Minibinder variants against a CBS domain-containing protein

The target is a CBS domain-containing protein with this sequence: MRISDVVKRKGDTVITVRSDASVTDLLDLLAEHRIGAVVVSDDGQSVDGIVSERDIVRHLQKLGADVLGKPVSSIMTSEVATCAPEDELGALEHTMTELRIRHVPVVVDGQLKAIVSIGDVVKHRITDLQAERDQLSAYIQQ

The starting minibinder is: HHYTAEEVLAEIDRQERGALRIVSRGIRSPRYRRALKNLVRNLYALLRELLQENPPNAFWELLQ

Co-folded model of the target and the binder:
Amino acid sequence: MRISDVVKRKGDTVITVRSDASVTDLLDLLAEHRIGAVVVSDDGQSVDGIVSERDIVRHLQKLGADVLGKPVSSIMTSEVATCAPEDELGALEHTMTELRIRHVPVVVDGQLKAIVSIGDVVKHRITDLQAERDQLSAYIQQ
Amino acid sequence: HHYTAEEVLAEIDRQERGALRIVSRGIRSPRYRRALKNLVRNLYALLRELLQENPPNAFWELLQ
């Protein structure tokens, strides 16, 4: 199972936010698109950072209401692991576990193409395990 | 440390309640209060979903 298989099911729209946008702008964007993380990009192509629901909650716990006025750059994760569409899903799952990350941008030729969440990975893992179990059950009962 | 699924679920519940309390007490804008409550609920719902399919110790460090 490759990353491209997961991206095909999600569609090809990638939402970005500028580094100087406020956390309130980010909240509006997350709600509008019903997504849990956004790539930070000042030009729509580069991956300058990633900001997630967890980043917002973490900083909310420290700053309270003051978080709302902060720029996205002040709460984002700047060192972003990325992946390619041809990468194996299992390798991505391993990377996400080891680095404790929940969202990984997909990049082709330096251009942002998609974002994959741990929820996407788990959904495909569950589907694969169910198919394997069903094949095994049919094999044994036949 | 080897935590049970029940212990991890209790910690997830505790963290969600604490974050929701911060939002309710500190965020005066009804629009952003609602947005932040939804964001908190979505985060911890995802963590519960992942716990059902994975070993509990892998998620304990994410909660810290």

Every structure and outcome described here is a computed prediction, and none rests on a binding measurement.

1. What happens with alanine in place of the binder's Tyr32, a second-helix residue that rests against the target's Thr24 and Leu27 and hydrogen-bonds to its Asp28? The candidate comes out behind in the prediction, and the start remains the running best. No reliable bound arrangement emerges, so new contacts cannot be described. Losing both the ring's packing and the hydroxyl's hydrogen bond is the likely cost.

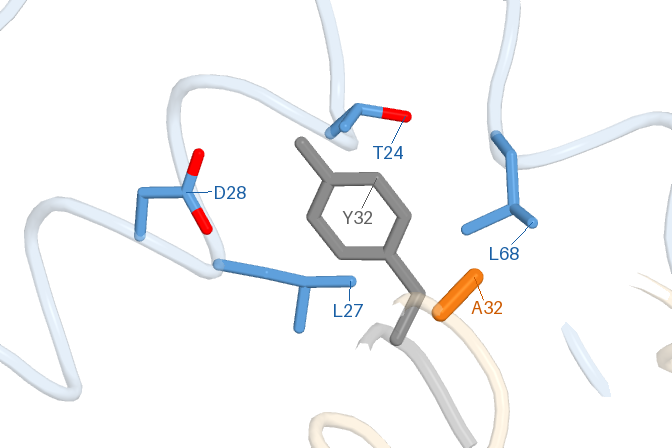
Alanine in place of the binder's Tyr32, with the old side chain gray, the new one orange, and target residues Thr24, Leu27, Asp28 and Leu68 blue. Dashes in these pictures mark polar contacts in a single prediction; the text counts only contacts that most of the models share.

2. The binder's Leu39, in the second helix, lies against the target's Glu53 and Ile56; how does isoleucine fare in its place? The predicted effect is positive, and the edit is carried forward. Ile39 touches only Glu53, while the binder's Val23 now meets the target's Leu60. Branching closer to the backbone may let the helices settle differently against the target without sacrificing hydrophobic character.

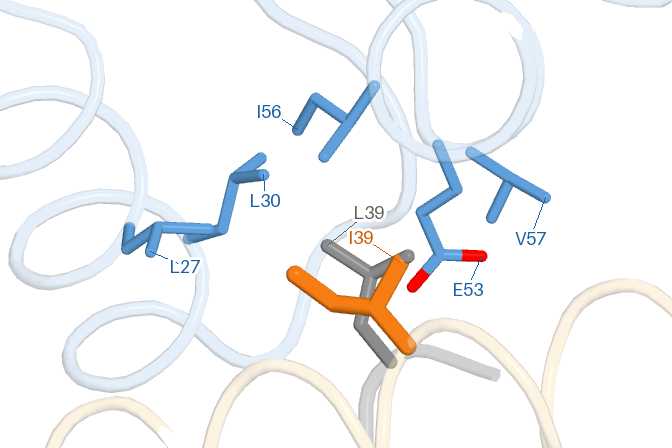
Isoleucine in place of the binder's Leu39, with target residues Leu27, Leu30, Glu53, Ile56 and Val57.

3. What does glutamate do in place of the binder's Leu62, which sits in the third helix, leans on the target's Arg100 and forms a backbone hydrogen bond with its Arg54? This candidate scores above the running best and replaces it. Glu62 keeps the backbone bond and exchanges the Arg100 contact for a salt bridge to the target's Arg102. A negative charge plausibly suits this arginine-rich patch.

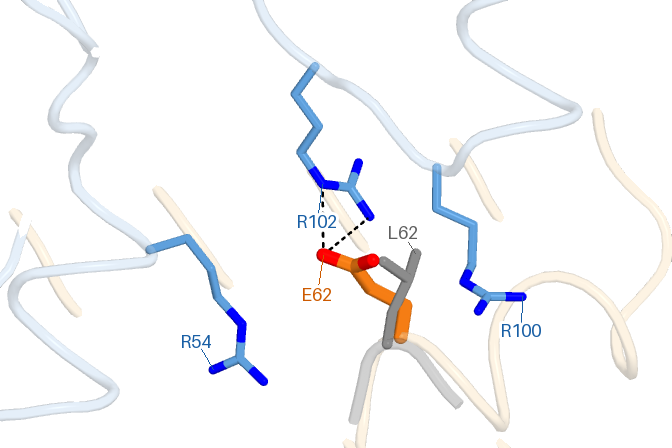
Glutamate in place of the binder's Leu62, with target residues Arg54, Arg100 and Arg102.

4. How does the binder respond to glutamine in place of Gly26 together with aspartate in place of Leu46? Gly26, in the first helix, only grazes the target's Ala65, and Leu46, in the second, has no lasting target contact. The pair comes out ahead in the prediction, and both edits stay. Gln26 hydrogen-bonds to the backbone of Ala65, Asp46 finds no steady partner, and the binder's Val23 leaves the target's Leu60. The new bond is a reasonable explanation, but the two edits are not tested separately.

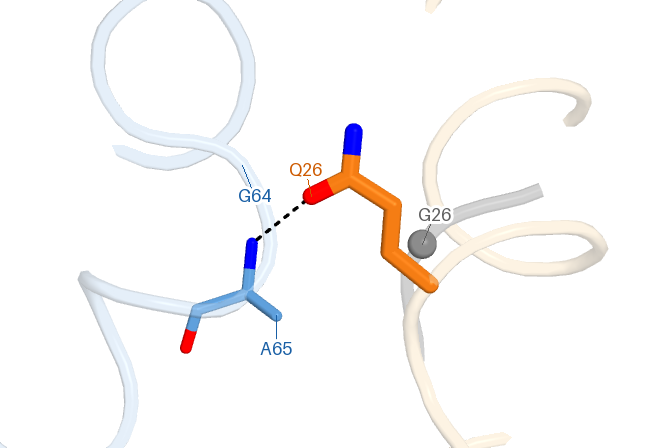
Glutamine in place of the binder's Gly26, with target residues Gly64 and Ala65.

5. The binder's Leu50, late in the second helix, just brushes the target's Arg102; what follows from methionine in its place? The prediction is about level, so the running best keeps leucine. Met50 makes the same faint contact, which suggests that a more flexible nonpolar chain finds nothing extra to hold here.

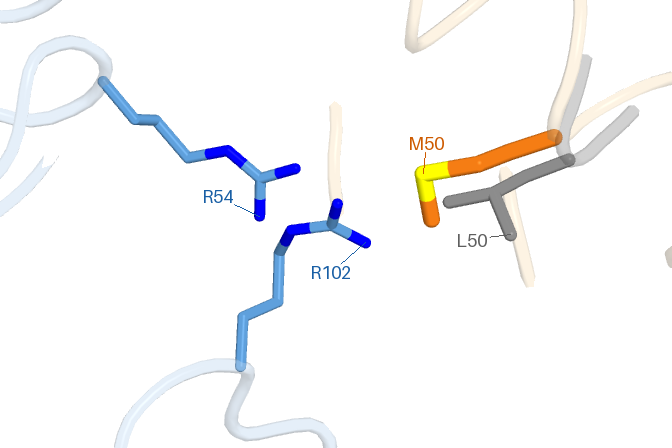
Methionine in place of the binder's Leu50, with target residues Arg54 and Arg102.

6. What is the effect of aspartate in place of the binder's Tyr32, which now covers the target's Thr24, Leu27 and Asp28 and hydrogen-bonds to that aspartate? The candidate scores below the running best and is set aside. Asp32 touches the target's Leu68 instead. Elsewhere, the binder's Ala35 reaches the target's Leu27, its Asp46 approaches the like-charged target Glu53, and its Ala58 loses a backbone hydrogen bond to the target's Arg100. As with alanine, a short side chain probably cannot replace the ring and its hydroxyl.

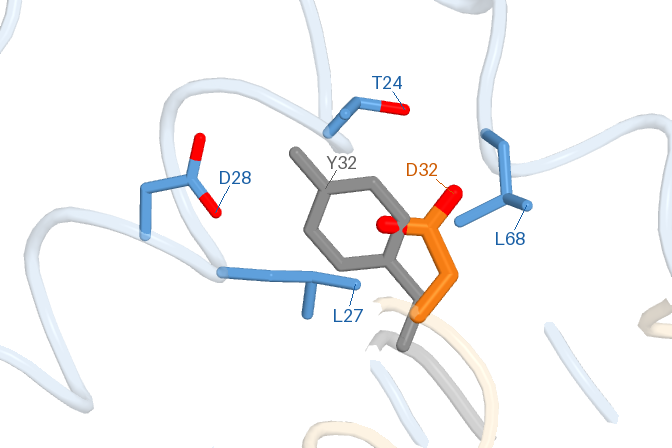
Aspartate in place of the binder's Tyr32, with target residues Thr24, Leu27, Asp28 and Leu68.

7. The binder's Leu36, in the second helix, rests on the target's Leu27; how does tyrosine compare in its place? The predicted effect is strongly negative, and leucine stays. Tyr36 contacts the target's Leu27, Ile56, Leu60, Val67 and Leu68 and hydrogen-bonds to the Ile56 backbone. However, the binder's Tyr32 loses its hold on the target's Asp28, its Ala58 loses the bond to the target's Arg100, and its Asp46 nears the target's Glu53. The larger ring seems to win its own contacts by pushing the rest of the interface out of position.

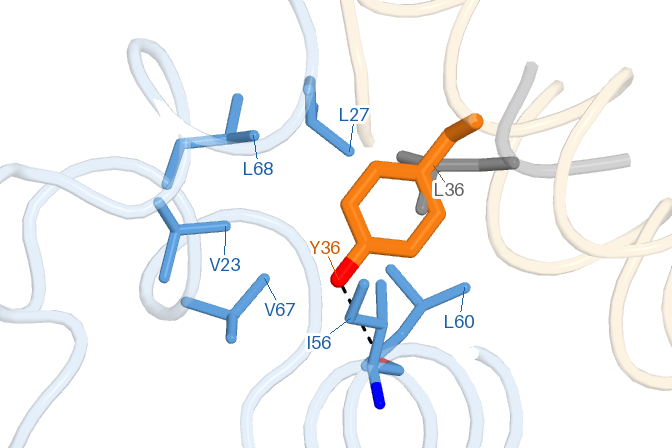
Tyrosine in place of the binder's Leu36, with target residues Val23, Leu27, Ile56, Leu60, Val67 and Leu68.

8. What comes of two edits in the binder's first helix, valine in place of Ala19 and leucine in place of Gln26? Ala19 lightly touches the target's Leu60 and Gln61, and Gln26 bonds to the backbone of the target's Ala65. The candidate comes out far behind in the prediction, and neither edit is kept. Val19 presses against the target's Val57 and Gln61, while Leu26, with no side-chain donor, merely skims its Gly64 and Ala65. The binder's Ile22 leaves the target's Leu60, its Tyr32 loses packing with target Leu27 and the bond to target Asp28, and its Asp46 nears target Glu53. Added bulk, the missing hydrogen bond or both could be responsible.

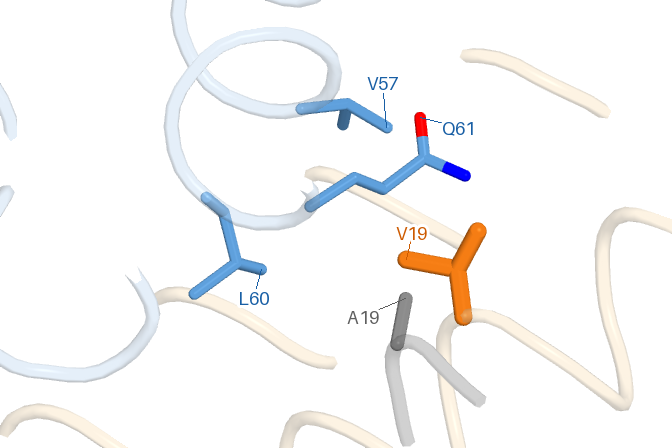
Valine in place of the binder's Ala19, with target residues Val57, Leu60 and Gln61.

9. How does tryptophan fare in place of the binder's Leu36, the neighbor of the target's Leu27? It scores far below the running best and is dropped. The prediction gives no trustworthy placement of the binder. Taken with the tyrosine result, this suggests that the site accommodates leucine but has too little room for a large aromatic ring.

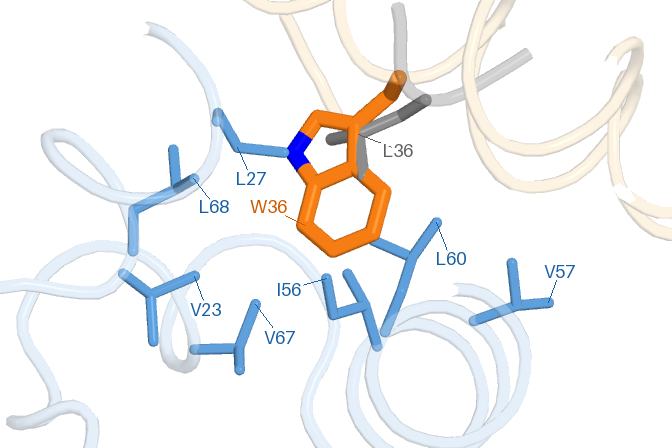
Tryptophan in place of the binder's Leu36, with target residues including Leu27, Ile56, Leu60 and Leu68.

10. What happens when the binder's second helix takes isoleucine in place of Ala35 and alanine in place of Leu43? Ala35 has no consistent target contact, whereas Leu43 lies against the target's Arg54 and Val57. The predicted effect is positive, and both edits enter the running best. Ile35 meets the target's Leu27 and Ala31, and Ala43 retains Val57. The binder's Ile39 and Val40 gain packing with the target's Ile56 and Val57, respectively, and its Asn42 hydrogen-bonds to target Glu53, although its Ala58 loses the backbone bond to target Arg100. Adding bulk at one spot and trimming it at another may seat the helix more evenly, but neither edit can be credited alone.

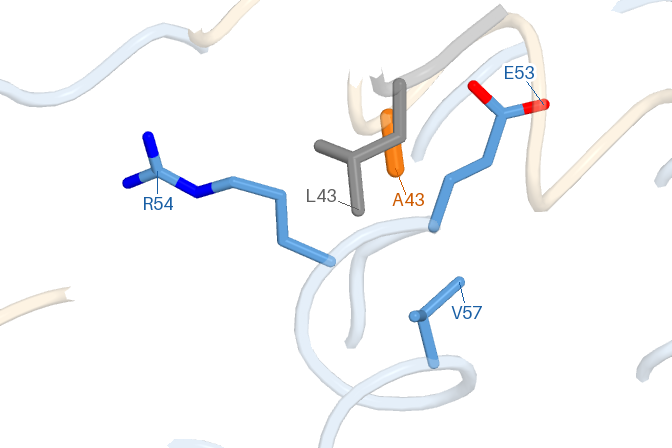
Alanine in place of the binder's Leu43, with target residues Glu53, Arg54 and Val57.

11. How does the binder do with leucine in place of Ile22 and glutamate in place of Ala58? Ile22, in the first helix, contacts the target's Leu60, Gln61 and Gly64, while Ala58, in the third, scarcely reaches its Arg100. The candidate roughly ties with the running best and is not adopted. Leu22 keeps Leu60 and Gly64 but loses Gln61. Arg100 gains a salt bridge from Glu58 and a hydrogen bond from the binder's Asn54. Gains and losses may cancel, or each may simply matter little.

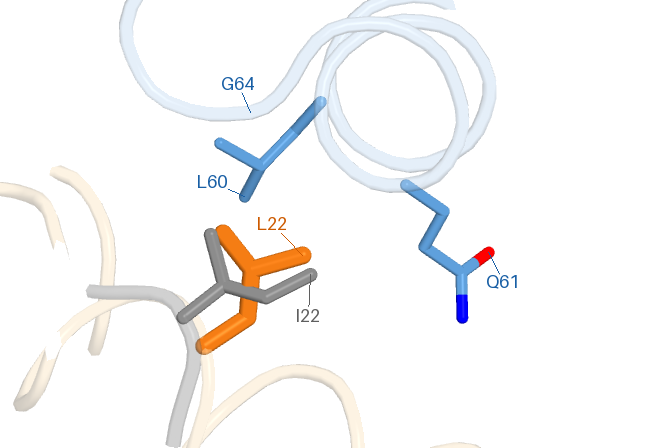
Leucine in place of the binder's Ile22, with target residues Leu60, Gln61 and Gly64.

12. The binder's Phe59, in the third helix, makes no sustained contact with the target; what does isoleucine do in its place? The candidate comes out ahead in the prediction and becomes the running best. Ile59 also has no steady partner, but the binder's Asn54 now rests against the target's Arg100, and its Asp46 is no longer close to the target's Glu53. Direct contacts do not explain the gain, though a shift in the binder's own packing might.

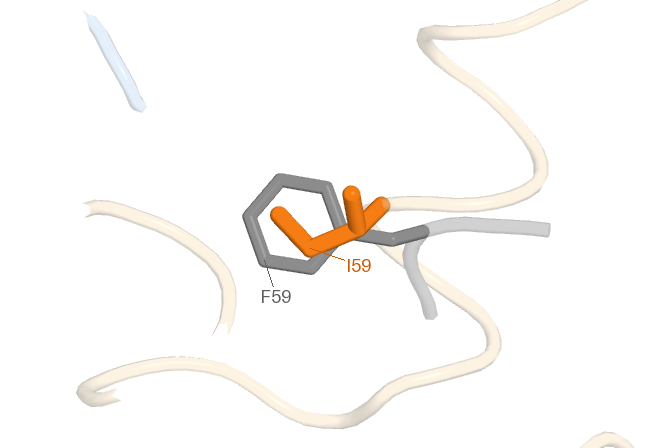
Isoleucine in place of the binder's Phe59, with no target residue near enough to be drawn.

13. What results from threonine in place of the binder's Ile22 along with isoleucine in place of its Asp46? Ile22 still touches the target's Leu60, Gln61 and Gly64, and Asp46 by now lies against the target's Arg102 in a salt bridge. The predicted effect is about neutral, and the running best stands. Thr22 retains only Leu60, and Ile46 touches Arg102 without a charge pair. Packing also lapses between binder Asn42 and target Glu53, and between binder Leu50 and Arg102. These losses leave the even result unexplained.

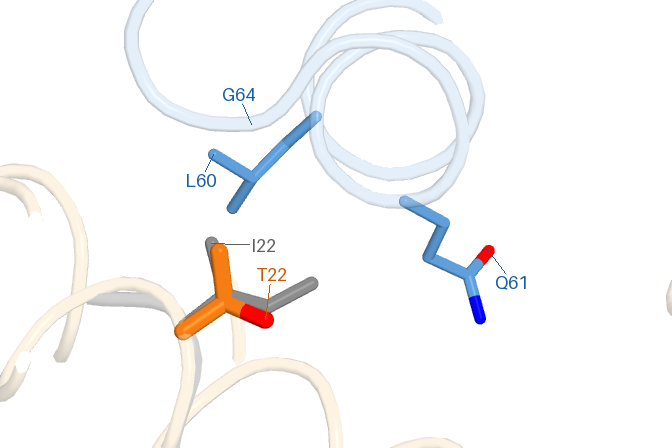
Threonine in place of the binder's Ile22, with target residues Leu60, Gln61 and Gly64.

14. What about asparagine in place of the binder's Tyr44, a second-helix residue that leans on the target's Val57 and hydrogen-bonds to its Gln61? This candidate scores below the running best, so tyrosine remains. Asn44 bonds to the target's Arg102 instead, and the binder's Ala43 picks up the target's Glu53 and Arg54. The changed partners suggest that the binder shifts once it lacks a side chain long enough to span Val57 and Gln61.

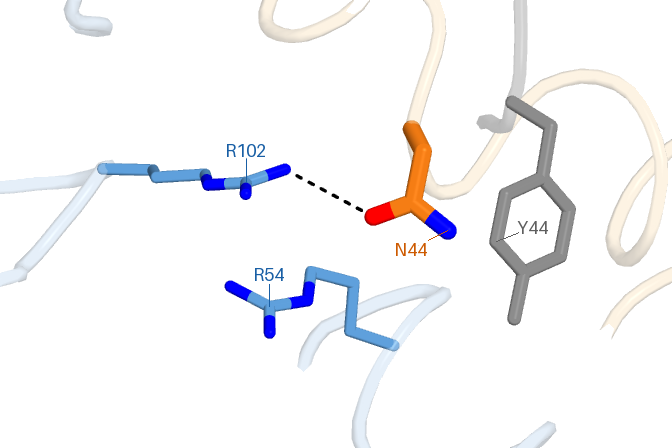
Asparagine in place of the binder's Tyr44, with the old binder laid onto the new pose and target residues Arg54 and Arg102 drawn.

15. The binder's Gln15, in the first helix, makes only glancing contact with the target's Gln61; how does tyrosine perform in its place? The two designs come out about even in the prediction, and glutamine is retained. Tyr15 makes a backbone hydrogen bond with Gln61, and the binder's Ala19 settles against the same residue. These additions apparently contribute little.

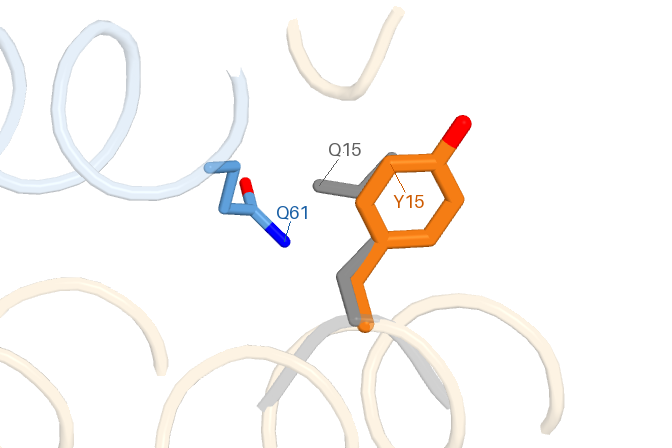
Tyrosine in place of the binder's Gln15, with target residue Gln61.

16. What does glutamate in place of the binder's Ala58 do on its own, now that the alanine sits against the target's Arg100? The candidate scores about the same as the running best and is not carried forward. Glu58 keeps that contact and adds a salt bridge to Arg100, while the binder's Leu50 parts from the target's Arg102. The bridge may only just repay the cost of taking its charges away from water, or the lost packing may offset it.

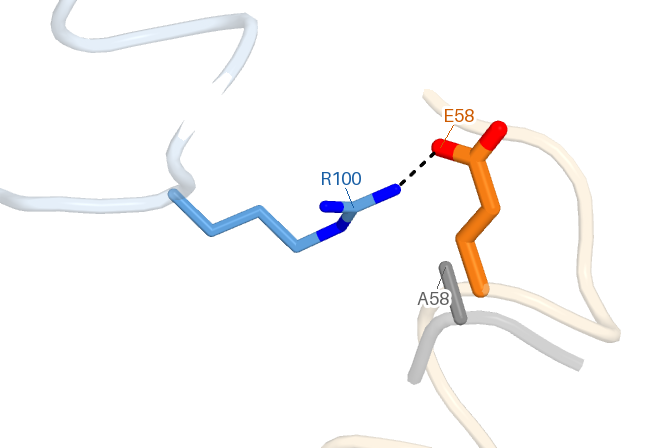
Glutamate in place of the binder's Ala58, with target residue Arg100.

The best design overall is candidate 12, which carries Gln26, Ile35, Ile39, Ala43, Asp46, Ile59 and Glu62. It comes out far ahead of the start in the prediction, with a confidently modelled interface. Its sequence is: HHYTAEEVLAEIDRQERGALRIVSRQIRSPRYRRILKNIVRNAYADLRELLQENPPNAIWEELQ

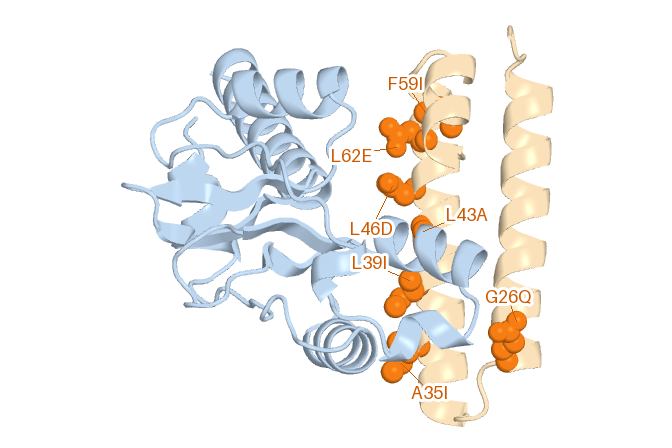
The whole final complex, with the target pale blue, the binder pale orange, and side chains that differ from the start as orange spheres.

The predictions favor a binder whose second helix lays closely fitted nonpolar side chains across the target's Leu27, Ala31, Ile56 and Val57. On the binder, that means medium aliphatic residues at 35, 36, 39 and 40, with alanine at 43 favored in combination with Ile35. Tyrosines at 32 and 44 flank this stretch, each combining packing with a hydrogen bond, to the target's Asp28 and Gln61 respectively. Alongside, the binder's Ile22 and Ile27 cover the target's Leu60 and Leu68, and its Gln26 bonds to the backbone of target Ala65, though position 22 tolerates leucine or threonine in the pairs tried.

Around that core, the best model places complementary polar groups: binder Arg31 with target Asp28, binder Asn42 with target Glu53, and binder Asp46 and Glu49 with target Arg102. The binder's Ile59 and Glu62 are also favored, although neither is among the final steady contacts, whereas an extra salt bridge from position 58 brings no predicted gain. The changes to avoid are short replacements for either tyrosine, large aromatic rings at 36, and valine at 19 combined with leucine at 26. Extra contacts at one position appear to help only when the rest of the interface stays well seated.